# Minibinder variants against a DUF3805 domain-containing protein

The target was a DUF3805 domain-containing protein from Gammaproteobacteria.

Target sequence: MTEFDRITTDNWTVAFPSDWPDASDSDGTLYFESPAGDKGFYISLWIMSDEETRGSRELIESFQRTELSSFFPAEETWQVISHVSEGDATSASGYWEGINGARKYWICGKQIAAGKHVLRATFHDYDSSGPEESSDFFSTIVGSLALGAA

Starting binder sequence: GKIPKKELEKIGVKNLEIIAKEVPSKEVKRLVKRIKELVEKAKKSDPKTQKKLLQEISKLLNKLQVPVGKLDPLSRRIFQKAIFNASFMVFLLD

A model of the two together, with the target as the first chain:
Amino acid sequence: MTEFDRITTDNWTVAFPSDWPDASDSDGTLYFESPAGDKGFYISLWIMSDEETRGSRELIESFQRTELSSFFPAEETWQVISHVSEGDATSASGYWEGINGARKYWICGKQIAAGKHVLRATFHDYDSSGPEESSDFFSTIVGSLALGAA
Amino acid sequence: GKIPKKELEKIGVKNLEIIAKEVPSKEVKRLVKRIKELVEKAKKSDPKTQKKLLQEISKLLNKLQVPVGKLDPLSRRIFQKAIFNASFMVFLLD
Repeated sequence: MTEFDRITTDNWTVAFPSDWPDASDSDGTLYFESPAGDKGFYISLWIMSDEETRGSRELIESFQRTELSSFFPAEETWQVISHVSEGDATSASGYWEGINGARKYWICGKQIAAGKHVLRATFHDYDSSGPEESSDFFSTIVGSLALGAA
Repeated sequence: GKIPKKELEKIGVKNLEIIAKEVPSKEVKRLVKRIKELVEKAKKSDPKTQKKLLQEISKLLNKLQVPVGKLDPLSRRIFQKAIFNASFMVFLLD
């Protein structure tokens, strides 16, 4: 039975297994990792400048294109399993997922935007048995991610 | 907007260099040296040039994942943190 802790900031929240230590370093990049070290996730909030004119859906779609090229470069043997977005100009979310079978490495990303807030997280299975098992494992963590005060 | 020097430090070149010294791989040492050079150049560059440099840094980090991804959890964490931060910096320069 997995117990979950929850982080709640002024702007966002996420739930994760209570036995996962905070492995963040001093530069402020938040990271939580399983005790075995085979799974982890990064999370960050960004507040877009007042000069940003794109709505939430457009921001998510633009960010997803950048993330996919960064995590899943065409020169590597990645399979993109999912790349979806939903919402409108006032609030939107996105999800992508990929696997490198030769490396047994599964990654997914979740994005939530409302107003000028963009919450992003990436979830990593460093020893994946397959995309379905990795996705199922992370589904509660991914589903718990939410903007708070937006 | 230009990515500030302080944010570029989140790529963690110093940590990458520690890994490169401990690993007997010439490829790892070469890639880390190149990433360091690109990060230092990005600190002194305009936003358009910063974007191109960060895109190249991301490609090099992905190449490093193959030899380092089979190492200990700390090494994997260092490379994934670098990719996580670099990808967002590229987005911010769009």

All structures and effects on binding were computed, and none was tested experimentally.

## Gly69→His

Gly69→His, in binder helix 4, was predicted to leave binding about unchanged, so the starting design remained the incumbent. Glycine had made no stable contact. Histidine lay against target Arg103 and Tyr105 and hydrogen-bonded to the Arg103 backbone, but the added contacts brought no net benefit.

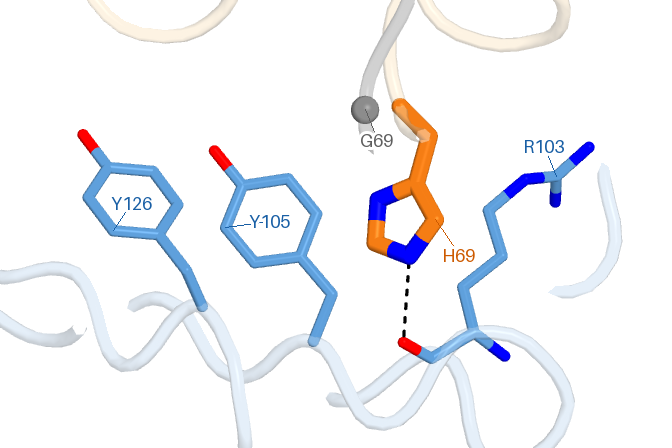
Gly69→His near target Arg103, Tyr105 and Tyr126, with the old residue in gray, the new side chain in orange and target residues in blue. Here and below, any dashes link polar atoms that lie close in one sampled model; a bond that most other predictions lack is treated as absent in the text.

## Arg77→Phe/Phe84→Trp/Asn85→Trp

Arg77→Phe/Phe84→Trp/Asn85→Trp, all in helix 5, was predicted to impair binding and was dropped. Binder Arg77 had rested on target Tyr31, Phe84 on a strand surface including target Tyr42 and Thr122, and Asn85 had hydrogen-bonded to target Thr29. The new rings may not have fitted, but the variant could not be placed reliably.

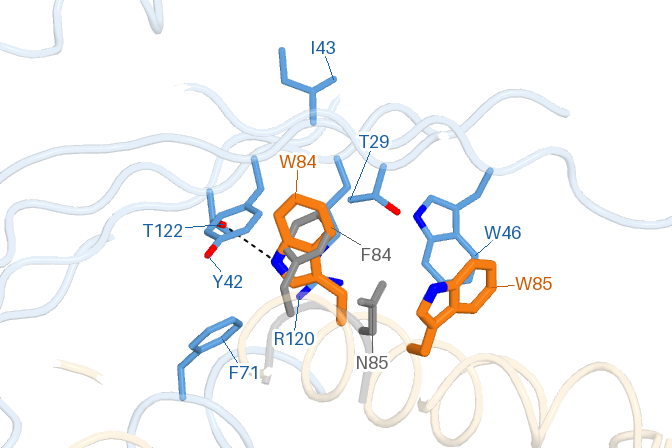
Phe84→Trp/Asn85→Trp with target residues including Thr29, Tyr42, Trp46 and Arg120.

## Ser58→Asn/Gln65→Glu/Arg77→Ile

This variant, Ser58→Asn/Gln65→Glu/Arg77→Ile, was predicted to destabilize the complex greatly and was discarded. Binder Ser58 and Gln65, in helix 4, had only grazed the target, whereas Arg77 had lain against target Tyr31. Losing the long arginine is a plausible cause, though the edits were not separated and the new geometry was uncertain.

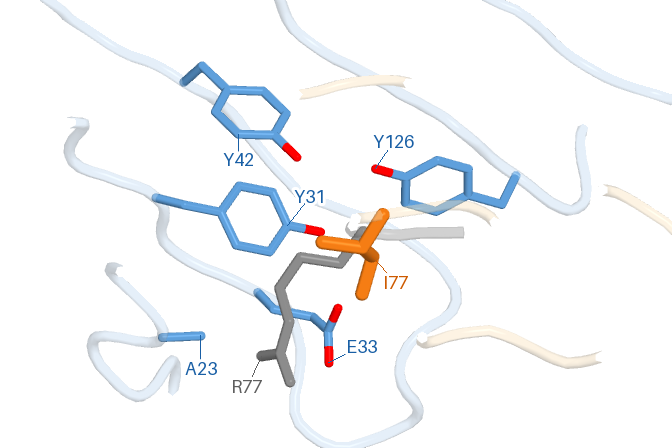
Arg77→Ile near target Tyr31, Glu33 and Tyr42.

## Arg76→Phe/Lys81→Gln/Asn85→Lys

Combining Arg76→Phe/Lys81→Gln/Asn85→Lys in helix 5 was predicted to impair binding severely, and the incumbent stayed. Binder Arg76 had hydrogen-bonded to the target Gly37 backbone and Asn85 to target Thr29, while Lys81 had formed salt bridges with target Asp25 and Asp27. Neutral glutamine cannot keep that charge pairing, which may have contributed, but no trustworthy model of the complex emerged.

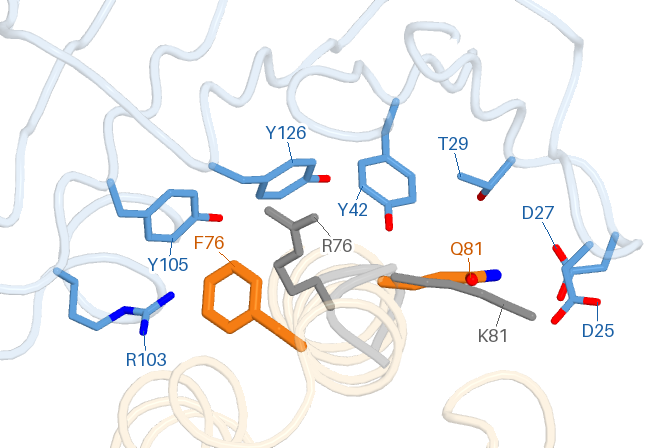
Arg76→Phe/Lys81→Gln with target residues including Asp25, Asp27, Tyr42 and Tyr126.

## Lys59→Ile/Lys81→Asn/Phe88→Gln

Lys59→Ile/Lys81→Asn/Phe88→Gln was predicted to destabilize the complex strongly and was set aside. Binder Lys59 had no regular partner, but Lys81 had paired with the target's aspartates, and Phe88 had nestled against target Trp46, Phe63 and Arg120. Removing charge and aromatic surface together probably hurt, although the new contacts could not be established.

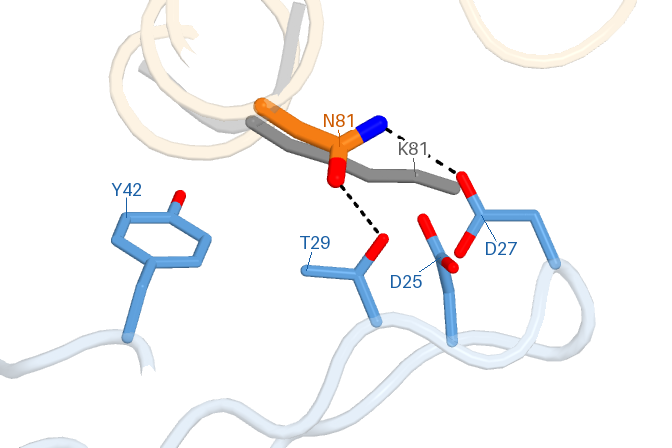
Lys81→Asn beside target Asp25, Asp27, Thr29 and Tyr42.

## Lys63→Glu

The helix 4 charge reversal Lys63→Glu made little difference to predicted binding and was not kept. Neither side chain held a lasting target contact. Elsewhere, binder Phe84 reached target Phe71, and binder Arg76 lost its hydrogen bond to target Gly37.

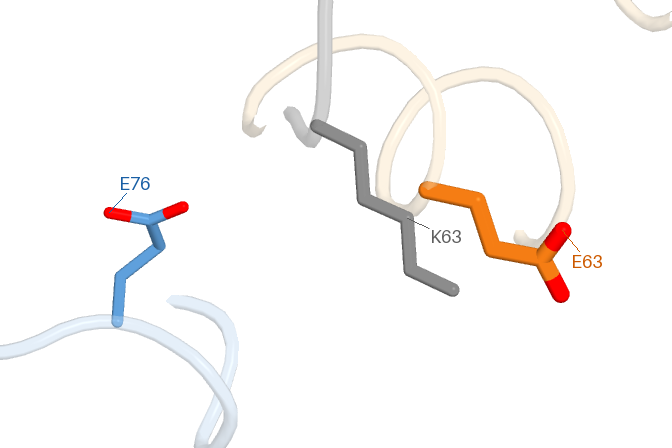
Lys63→Glu near target Glu76.

## Gln65→Glu/Arg77→Lys/Ser87→Arg

Together, Gln65→Glu/Arg77→Lys/Ser87→Arg were predicted to impair binding, leaving the incumbent in place. Binder Ser87 had hydrogen-bonded to target Arg120, so an arginine there may have brought crowding and repulsion. Lysine at 77 might also have fitted target Tyr31 less well. No dependable structure was available to distinguish the three edits.

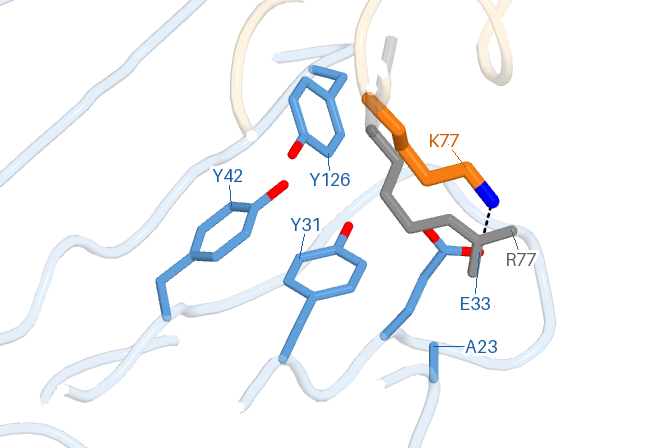
Arg77→Lys near target Tyr31, Glu33 and Tyr42.

## Phe84→Arg

On its own, Phe84→Arg was predicted to destabilize the complex and was rejected. The phenyl ring had covered target Thr29, Tyr42, Ile43, Ser44, Arg120 and Thr122. The variant's placement was uncertain, but a flexible cation probably suited this surface poorly, especially beside target Arg120.

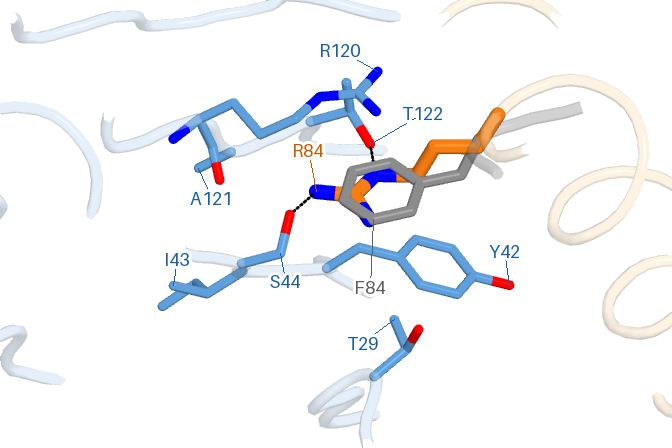
Phe84→Arg among target residues including Tyr42, Ser44, Arg120 and Thr122.

## Leu92→Val

With Leu92→Val, at the end of helix 5, predicted binding stayed about level, and leucine was retained. Both side chains touched target Trp46, which binder Phe91 now reached as well. The position appeared to tolerate a smaller hydrophobic residue.

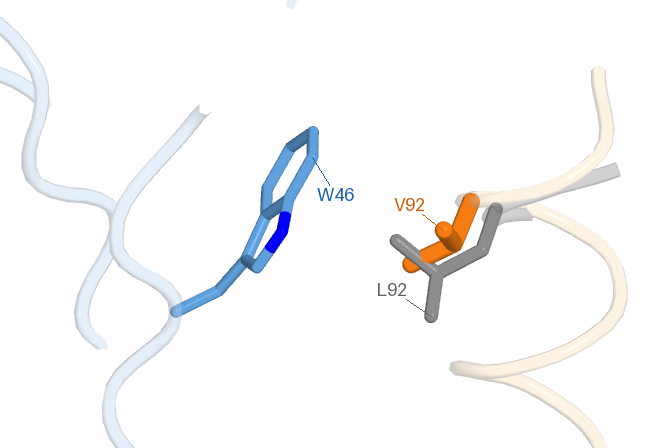
Leu92→Val beside target Trp46.

## Gln65→Asp

Gln65→Asp, in helix 4, was predicted to improve binding greatly and became the incumbent. Glutamine had only brushed target Arg103 and Tyr105, whereas aspartate formed a salt bridge with Arg103. Binder Lys59 also paired with target Glu75, and binder Asn62 shifted its hydrogen bond from the backbone of target Ser70 to that of Phe71.

Charge pairing with the target's Arg103 loop probably drove the gain. Glutamate at 65 had appeared in unfavorable variants, but always with other edits, so its own effect remained unknown.

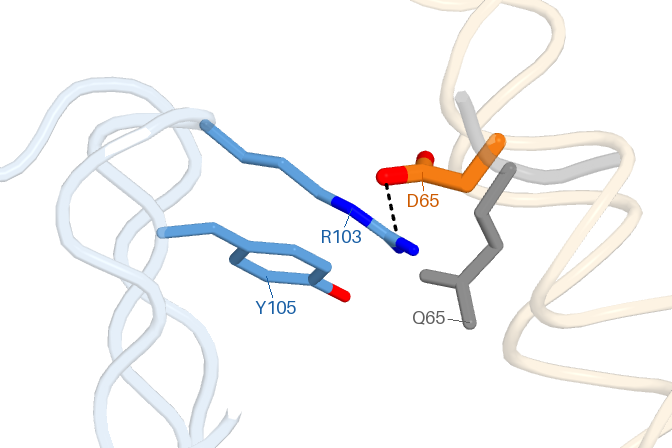
Gln65→Asp beside target Arg103 and Tyr105.

## Gln80→Leu/Ile83→Tyr/Val90→Ser

In helix 5, Gln80→Leu/Ile83→Tyr/Val90→Ser was predicted to impair binding sharply and was dropped. Binder Gln80 had hydrogen-bonded to target Tyr105, Ile83 had leaned on target Ser70 and Phe71, and Val90 on target Thr66. A lost hydrogen bond, extra bulk or reduced hydrophobic contact could each have mattered, and the modeled complex was too uncertain to say which.

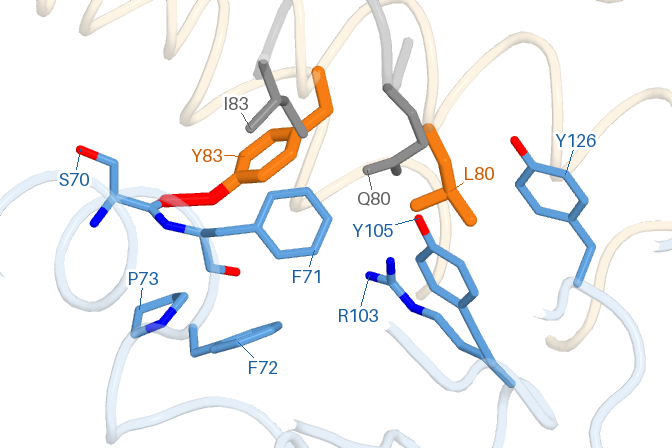
Gln80→Leu/Ile83→Tyr with target residues including Ser70, Phe71 and Tyr105.

## Phe84→Arg with Asp65 present

Repeated on the new incumbent, Phe84→Arg was predicted to destabilize the complex greatly, so phenylalanine stayed. Arginine kept contact with target Tyr42 and Phe71 and hydrogen-bonded to Ser44 and Thr122, but lost the ring's packing against Thr29, Ile43 and Ala121. Its charge also sat close to target Arg120. The new hydrogen bonds apparently could not offset poorer packing and repulsion.

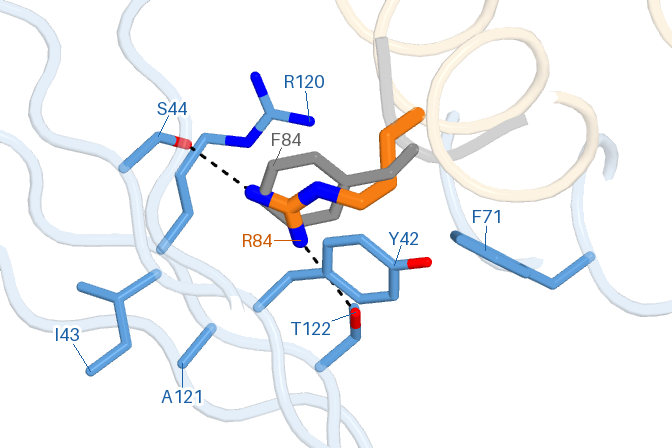
Phe84→Arg near target Tyr42, Ser44, Phe71, Arg120 and Thr122.

## Gly69→His with Asp65 present

In this background, Gly69→His was predicted to impair binding severely and was not adopted. Where glycine had no stable partner, histidine met target Tyr105 and hydrogen-bonded to target Arg103. Binder Ser58 lost contact with target Ser70. Histidine may have disturbed how Arg103 engaged binder Asp65, although that salt bridge persisted.

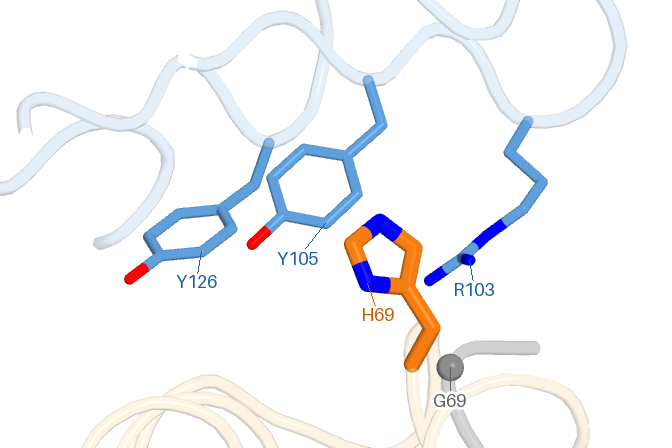
Gly69→His beside target Arg103, Tyr105 and Tyr126.

## Ser75→Tyr

Ser75→Tyr, early in helix 5, was predicted to stabilize the complex and was carried forward. Neither residue consistently touched the target, so direct contacts did not explain the gain. Nearby, binder Pro73 settled against target Gly37 and binder Arg76 regained its hydrogen bond there, suggesting an indirect effect.

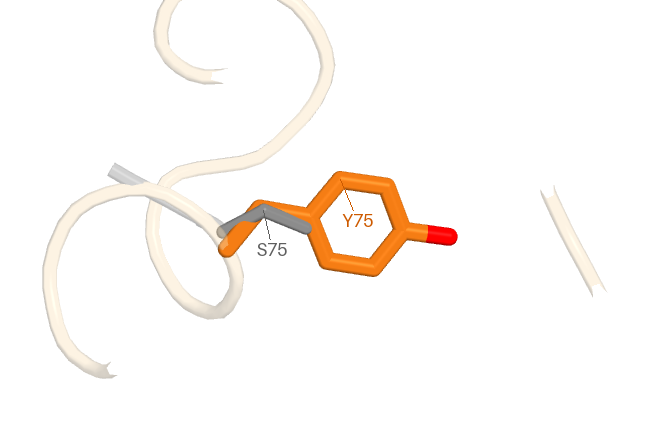
Ser75→Tyr, with no target residue close enough to be drawn.

## Ser58→Ile

The helix 4 edit Ser58→Ile was predicted to improve binding, giving a new incumbent. Both residues lay against target Ser70, but isoleucine's larger nonpolar surface may have fitted more snugly. The gain came despite the loss of the salt bridge between binder Lys59 and target Glu75.

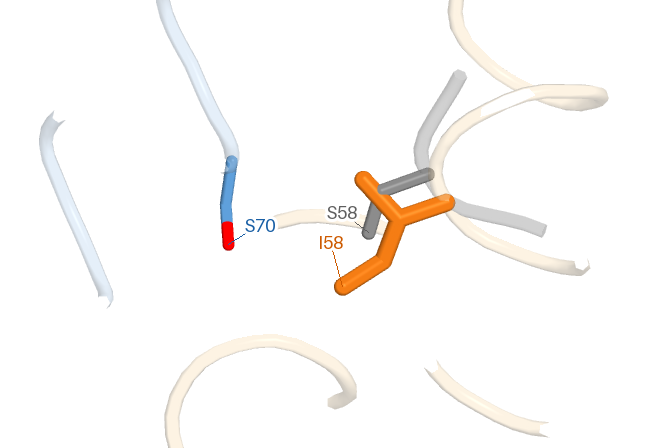
Ser58→Ile beside target Ser70.

## Phe91→Tyr

Adding a hydroxyl late in helix 5 through Phe91→Tyr was predicted to impair binding, and the edit was discarded. Tyrosine kept the contacts with target Ser62, Phe63 and Thr66 but lost those with Trp46 and Arg54. Its polar tip may have prevented the ring from seating as well.

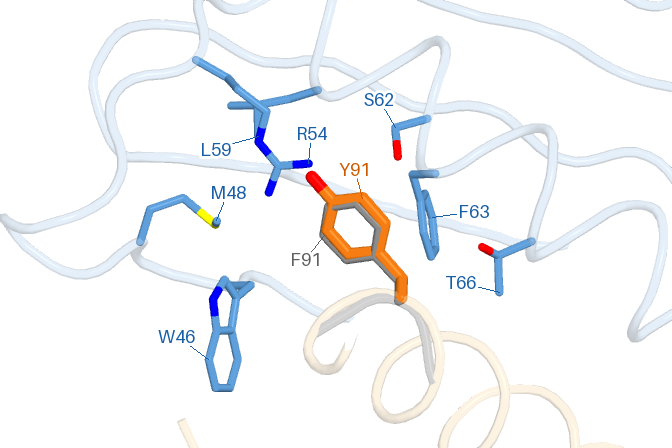
Phe91→Tyr among target residues including Trp46, Arg54, Phe63 and Thr66.

## Asp94→Asn

At the binder's C-terminus, Asp94→Asn left the predicted stability of the complex essentially unchanged, and the incumbent stood. Aspartate had skimmed target Ser62 and Thr66. Asparagine hydrogen-bonded to Thr66, but binder Phe91 lost touch with target Arg54, perhaps cancelling any benefit.

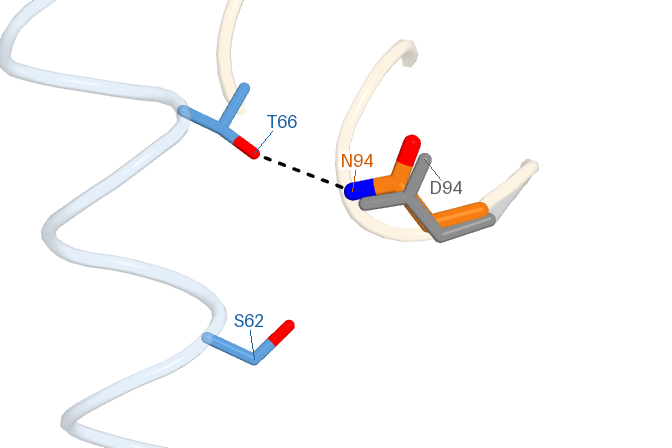
Asp94→Asn near target Ser62 and Thr66.

## Gly69→His/Phe79→Val/Asp94→Asn

Gly69→His/Phe79→Val/Asp94→Asn was predicted to improve binding, and all three edits were kept. Unlike glycine, binder His69 rested on target Tyr105 and Tyr126, this time without engaging Arg103. Binder Asn94 hydrogen-bonded to target Thr66, and binder Ser87 to target Ser70. Position 79, in helix 5, had no persistent contact before or after. Asp94→Asn alone had been neutral, so the gain presumably involved the other edits or their combination.

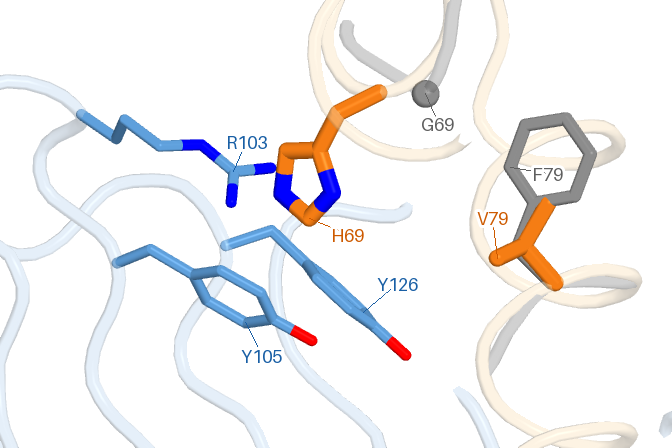
Gly69→His/Phe79→Val with target Arg103, Tyr105 and Tyr126.

## The resulting design

The best design carried Ser58→Ile/Gln65→Asp/Gly69→His/Ser75→Tyr/Phe79→Val/Asp94→Asn, which together were predicted to improve binding greatly over the start.

Final binder sequence: GKIPKKELEKIGVKNLEIIAKEVPSKEVKRLVKRIKELVEKAKKSDPKTQKKLLQEIIKLLNKLDVPVHKLDPLYRRIVQKAIFNASFMVFLLN

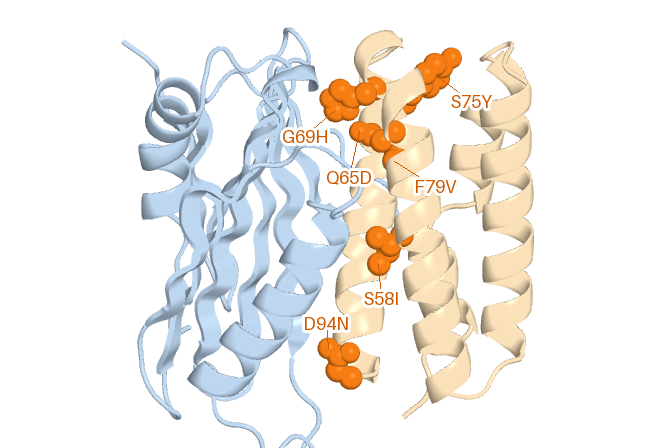
The final complex, with the target in pale blue, the binder in pale orange and side chains that differ from the start as orange spheres.

## What the predictions favored

Binder helix 5 carried most of the interface. The predictions favored phenylalanine at 84, on the target strands around Tyr42 and Arg120, and at 91, beside target Trp46 and Phe63. They also supported keeping aromatic Phe88, aliphatic Ile83 and Val90, long cationic Arg76 and Arg77, Lys81 opposite target Asp25 and Asp27, and hydrogen-bonding Gln80, Asn85 and Ser87. That support was less direct, since those positions changed only in groups.

On helix 4, the predictions most clearly favored aspartate at 65 facing target Arg103, followed by isoleucine at 58 against target Ser70. Tyrosine at 75 helped from outside the contact surface. Histidine at 69 depended on context and was unfavorable when it shared target Arg103 with binder Asp65.

The clearest things to avoid were arginine at 84, tyrosine at 91, and replacing several of helix 5's contact residues at once.